The target was a methylated-DNA-[protein]-cysteine S-methyltransferase DNA binding domain-containing protein from Nitrosomonadales, possibly a single domain of it: MRSASAEPHYDAVLAAPFAHLGVMADAQGVRRIDFLPADFPLQAGSTPHVQRLVQGLAHYWRDPVQTFDVPLSYQGSEHQLRVWQALLAIPVGQTRSYGDIAREIGSSPRAVGQACGANPLPILIPCHRVVARAGPGGFMHRRDDAALAYKDWLLRHESGAARR

The starting design was an 81-residue minibinder: SEKERDERIAKLAEELFEAYKKEFGGSPFAEDLERAYEEFEKARKEDPKKAEEALAVLKQQLQTMPFDPEKYEKLLKEINQ

The site comprised the target's strand and loop residues from Ala12 to His20, loops bearing Ala38 and Leu42 to Gly45, and a helical face with Val54, Ala58, Trp61 and Arg62. The binder met it with its second and third helices and the loop after them. All structures and outcomes here were computed, and none was tested experimentally.

The first design, F29S/R35K, was much less likely to bind than the start, by the model, and had no reliable placement on the target. Binder Phe29, in helix 2, had lain against target Ala15, Ala16, Pro17 and Trp61, while Arg35 only grazed the site. Serine probably could not cover that nonpolar patch.

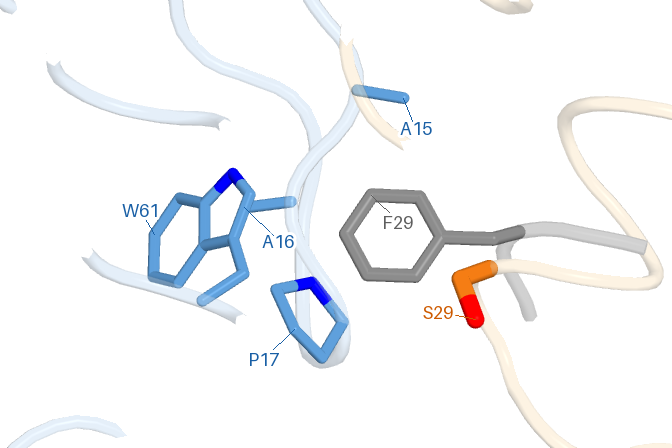
F29S laid onto the earlier pose beside target Ala15, Ala16, Pro17 and Trp61, with the old side chain gray, the new one orange and the target blue. Each close-up shows one of several predicted models, with close polar atoms joined by dashes; the text counts only contacts that most of the models share.

G25P/P28K also made predicted binding far less likely, with no dependable pose. Binder Pro28 had rested on target Pro17, and Gly25 had no lasting contact. A charge in hydrophobic surroundings or a proline straining helix 1 could have been responsible.

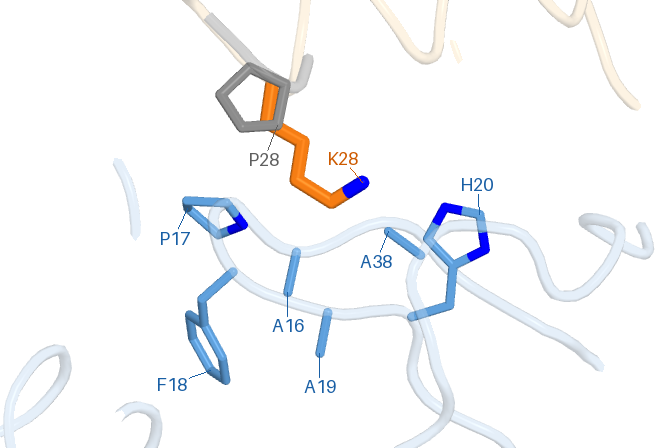
P28K laid onto the earlier pose, near target Ala16 to His20 and Ala38.

P28L/E34K/Q61V was more likely to bind, by the model, and became the best design so far. Binder Leu28 reached beyond target Pro17 to Phe18, Ala19 and Ala38, and formed a backbone hydrogen bond with Pro17, using an amide hydrogen that proline lacks. Binder Lys34 stayed off the target and Val61 remained marginal, so leucine was the likeliest contributor, though it was not tested alone.

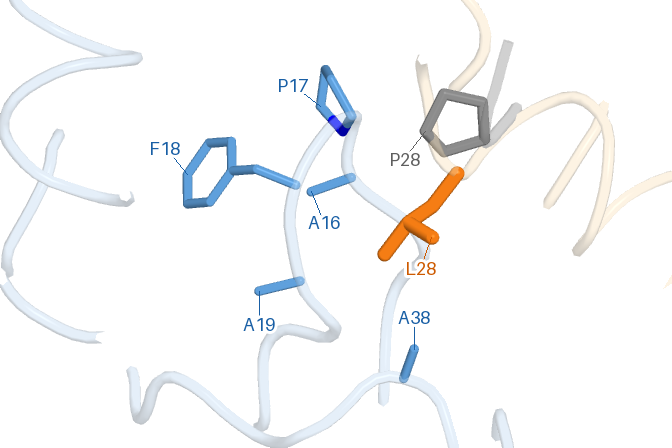
P28L with target Ala16 to Ala19 and Ala38.

With Q60F/T64W, the modelled chance of binding fell sharply and no trustworthy pose emerged. Binder Gln60, in helix 3, had hydrogen-bonded to the backbone of target Val13, Gln43 and Gly45, which phenylalanine cannot do. Tryptophan may also have crowded target Ala15 and Trp61, which binder Thr64 had just brushed.

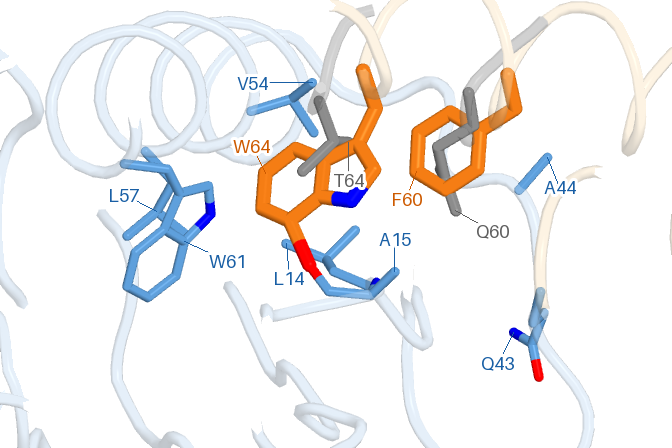
Q60F/T64W with target residues including Leu14, Ala15, Gln43 and Trp61.

T64S/F67W came out more likely to bind in the model and was carried forward. Binder Ser64 kept threonine's light contacts. In the loop, Trp67 lost the backbone hydrogen bond that Phe67 had made to target Arg62, but binder Asp68 gained a salt bridge to that arginine. The loop may have settled more favorably.

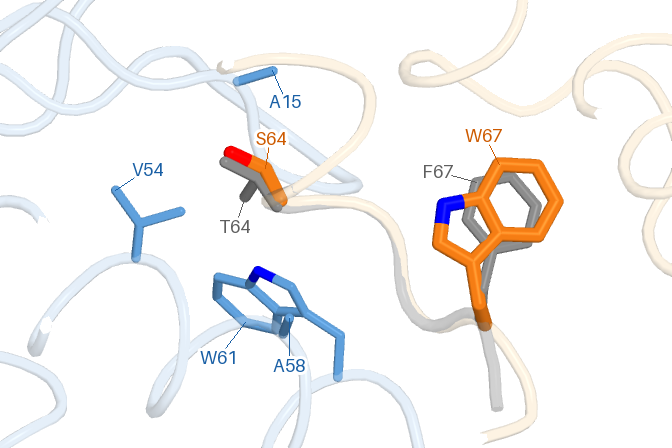
T64S/F67W with target Ala15, Val54, Ala58 and Trp61.

The model rated L28I/S64R/P66A much less likely to bind than the best design so far and could not place it reliably. The changes altered the binder leucine beside target Phe18, put a long charged chain near target Ala15, and removed the proline lying against target Trp61 and Arg62. Any of them could have hurt.

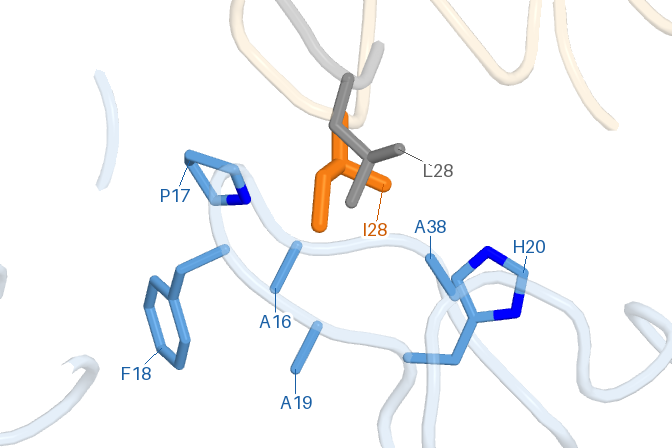
L28I with target Ala16 to His20 and Ala38.

L28M/F29I/P66W was likewise far less likely to bind, by the model. Binder Met28 lost target Pro17, and Ile29 only skimmed target Ala15 and Ala16. Binder Trp66 reached target Pro17, Trp61 and Arg62, but Gln60 lost its bonds to target Val13 and Gln43. The new hydrophobic side chains apparently fitted the surface less well.

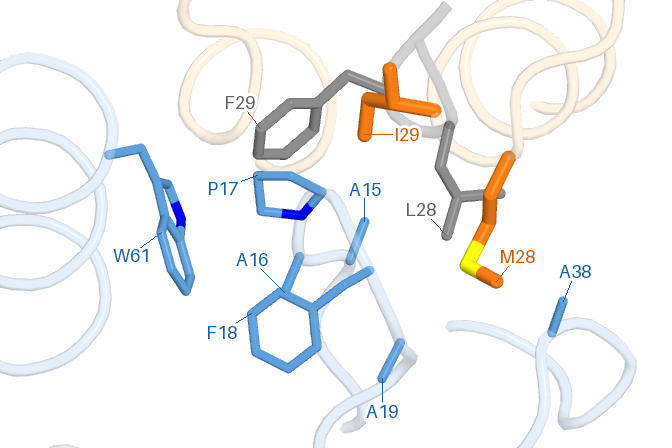
L28M/F29I with target Ala15 to Ala19, Ala38 and Trp61.

F29I/M65Q lowered the predicted likelihood of binding. Binder Ile29 retained only target Pro17 from phenylalanine's patch, and Asp68 lost its salt bridge. Binder Gln65, like methionine, hardly met target Ala58, which pointed to the missing ring as the main cost.

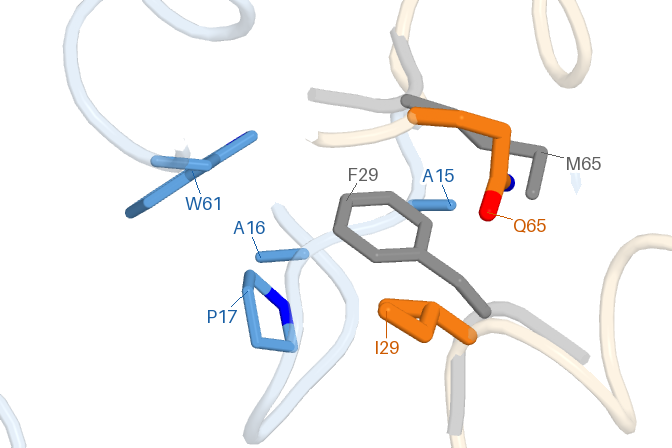
F29I/M65Q with target Ala15, Ala16, Pro17 and Trp61.

For D32N/M65F/P66H, the model again found binding less likely. Binder Asn32, in helix 2, kept aspartate's hydrogen bond to target His20 but lost its charge and close packing there. Binder Phe65 made no lasting contact, and His66 gave up target Trp61 while gaining Ala58 and a hydrogen bond to Arg62. Binder Asp68 lost its salt bridge, and the costs could not be separated.

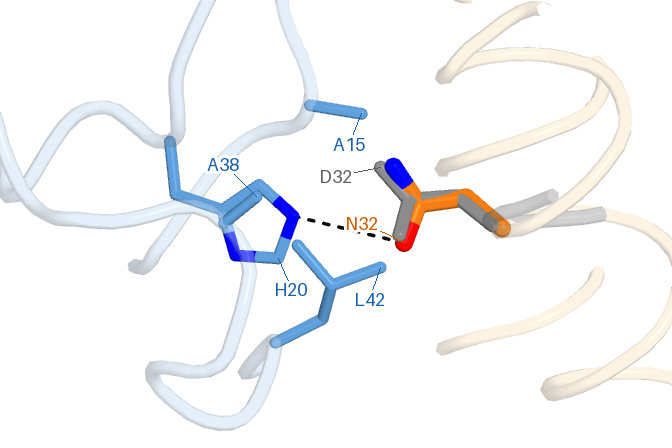
D32N with target Ala15, His20, Ala38 and Leu42.

K34E/S64T left the modelled chance of binding about the same and was not kept. Binder Glu34 stayed clear of the target, while Thr64 sat more snugly against target Ala15. Both were reversions, suggesting that neither Lys34 nor Ser64 had driven the earlier gains.

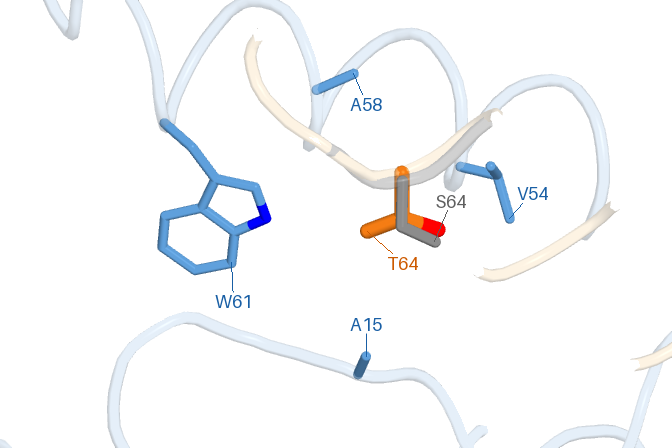
S64T with target Ala15, Val54, Ala58 and Trp61.

F29I/Q63M was less likely to bind, by the model. Binder Met63 made fuller contact with target Val54 and Ala58 than glutamine had, and Ser64 bonded to the backbone of target Ala15. However, binder Ile29 held only Ala15, and Gln60 again lost its bonds to target Val13 and Gln43. Isoleucine seemed a poor substitute for a broad, flat ring.

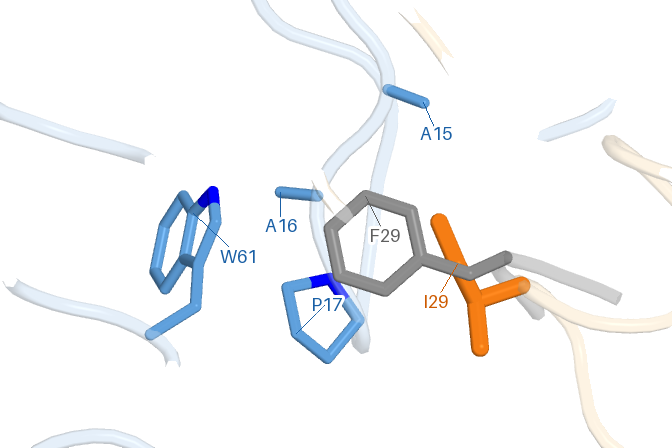
F29I with target Ala15, Ala16, Pro17 and Trp61.

A56S made no real difference to the predicted chance of binding and was set aside. Either side chain at this helix 3 position merely grazed target Ala44. Binder Asp68 lost its salt bridge to target Arg62, so that pairing looked dispensable.

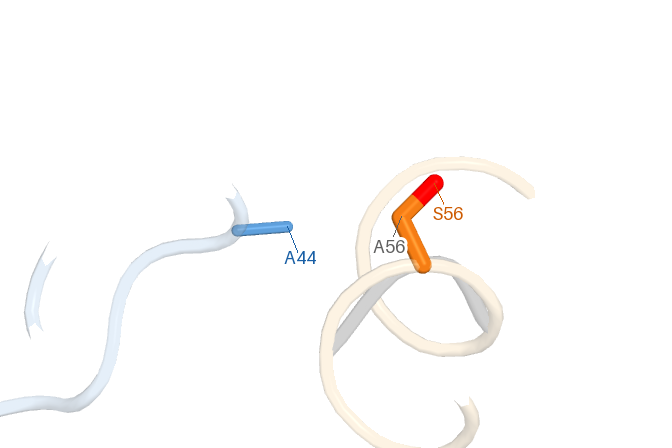
A56S beside target Ala44.

Y72R made binding more likely, by the model, and became the best design so far. Binder Tyr72, in helix 4, had made no lasting contact, whereas arginine just reached target Gln55, Ala58 and His59. Binder Asp68 again lost its salt bridge. The gain belonged to this single change, but such faint contacts did not explain it well.

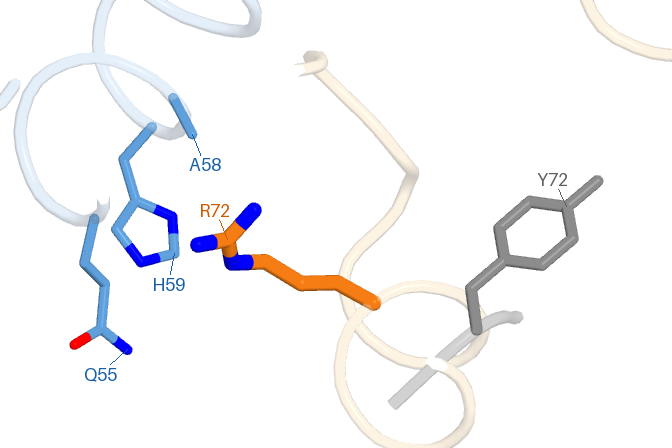
Y72R with target Gln55, Ala58 and His59.

Predicted binding became much less likely with V61K/M65V, which had no credible pose. Binder Val61 had lightly touched target Leu42, and Met65 target Ala58. Since the starting design had managed with glutamine at binder position 61, lysine's charge or length may have been the trouble, though valine could also have disturbed the loop.

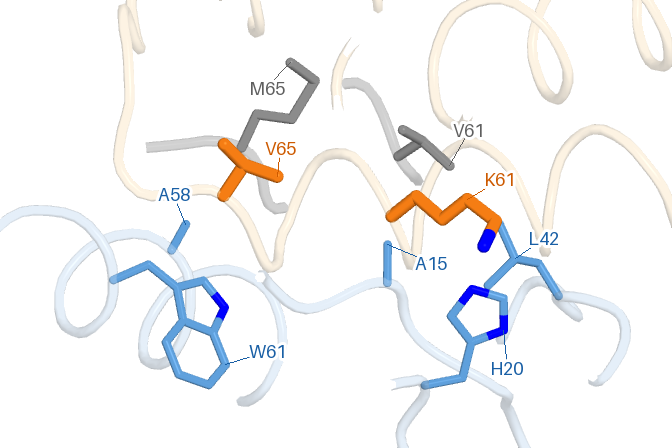
V61K/M65V laid onto the earlier pose, near target Ala15, His20, Leu42, Ala58 and Trp61.

Q60W/V61M, too, was far less likely to bind in the model and could not be placed with confidence. Binder Val61 had contributed little contact, but Gln60 had tied helix 3 to the target backbone. A bulky ring probably could not replace an amide that both donates and accepts hydrogen bonds.

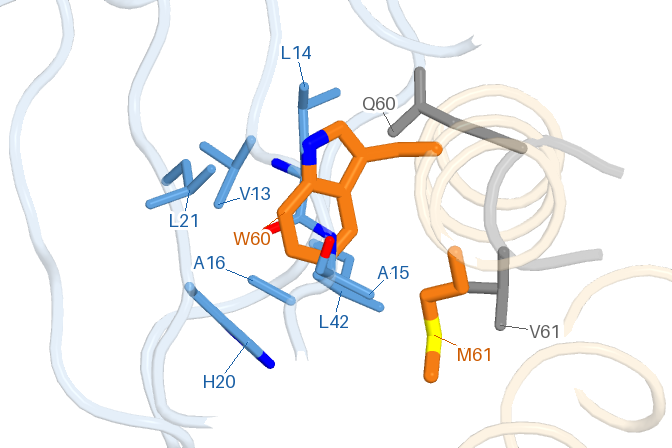
Q60W/V61M laid onto the earlier pose, near target Val13 to Ala16, His20 and Leu42.

P66M alone left the design much less likely to bind, by the model. Binder Pro66 had nestled against target Trp61 and Arg62, with a backbone hydrogen bond to the arginine, whereas methionine reached only target Ala58. Proline's compact, rigid ring probably shaped the loop as well as supplying contact.

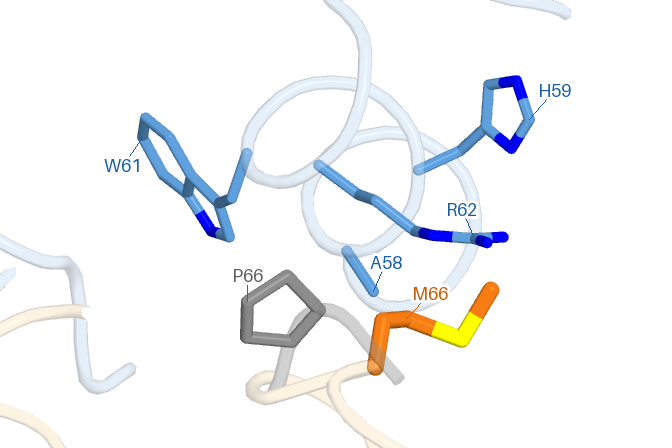
P66M with target Ala58, His59, Trp61 and Arg62.

The model judged F29S/R72E less likely to bind. Binder Glu72 formed a salt bridge with target Arg62, but Ser29 scarcely reached target Pro17. Binder Leu28 also lost Pro17, and Gln60 traded its backbone bond to target Val13 for one to Ala15. The new charge pair apparently could not make up for the lost ring.

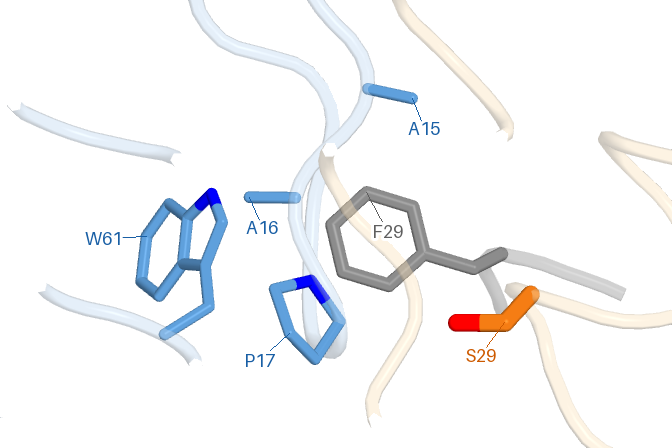
F29S with target Ala15, Ala16, Pro17 and Trp61.

F17Y/K71E was more likely to bind, by the model, and was kept. Binder positions 17 and 71, in helices 1 and 4, had no lasting target contact before or after. The contacts therefore offered no explanation, though an effect on the binder's own fold or charge was possible.

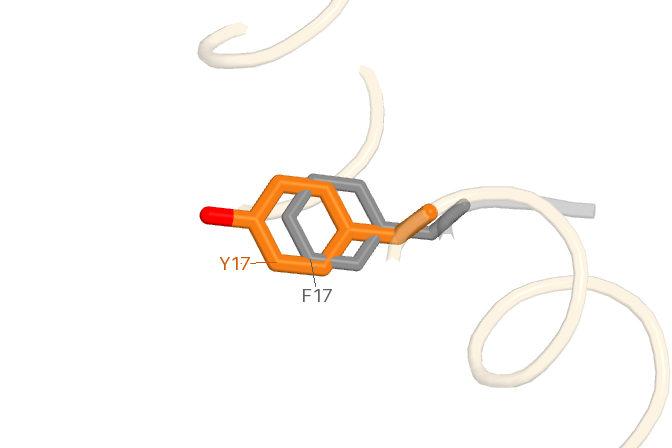
F17Y in the binder, with no target residue close enough to be drawn.

That design was the best overall, carrying F17Y/P28L/E34K/Q61V/T64S/F67W/K71E/Y72R. By the model, it was far more likely to bind than the start, and its interface was confidently predicted.

Its sequence was: SEKERDERIAKLAEELYEAYKKEFGGSLFAEDLKRAYEEFEKARKEDPKKAEEALAVLKQVLQSMPWDPEEREKLLKEINQ

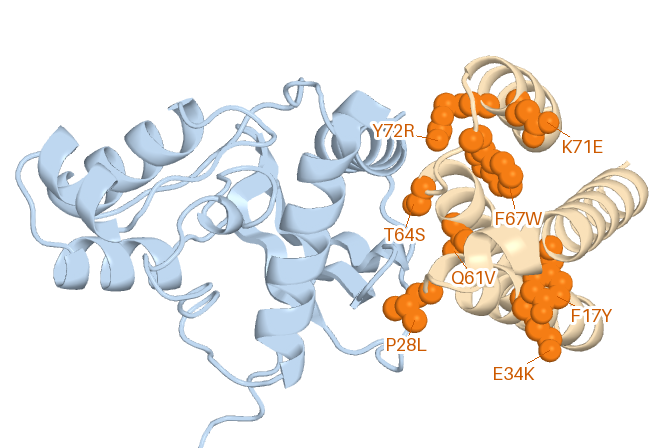
The final complex, with the target pale blue, the binder pale orange and the side chains that differ from the start as orange spheres.

For this target, the predictions favored a closely fitted hydrophobic pair in binder helix 2: leucine at 28 against target Pro17, Phe18, Ala19 and Ala38, and phenylalanine at 29 across target Ala15, Ala16, Pro17 and Trp61. They favored keeping binder Gln60 to hydrogen-bond with the backbone of target Val13, Gln43 and Gly45, and binder Pro66 against target Trp61 and Arg62. Binder Asp32 at target His20 and Val57 beside target Leu42 supported that core, though neither was tested alone. At the edge, arginine was preferred to tyrosine at binder position 72, and small side chains served at 56 and 64.

The predictions argued against replacing binder Pro66 and, from combined changes only, against shrinking Phe29, putting an aromatic ring at 60, lysine at 28 or 61, or a large side chain at 64. A salt bridge to target Arg62 appeared optional, and no substitute for the fit of the core.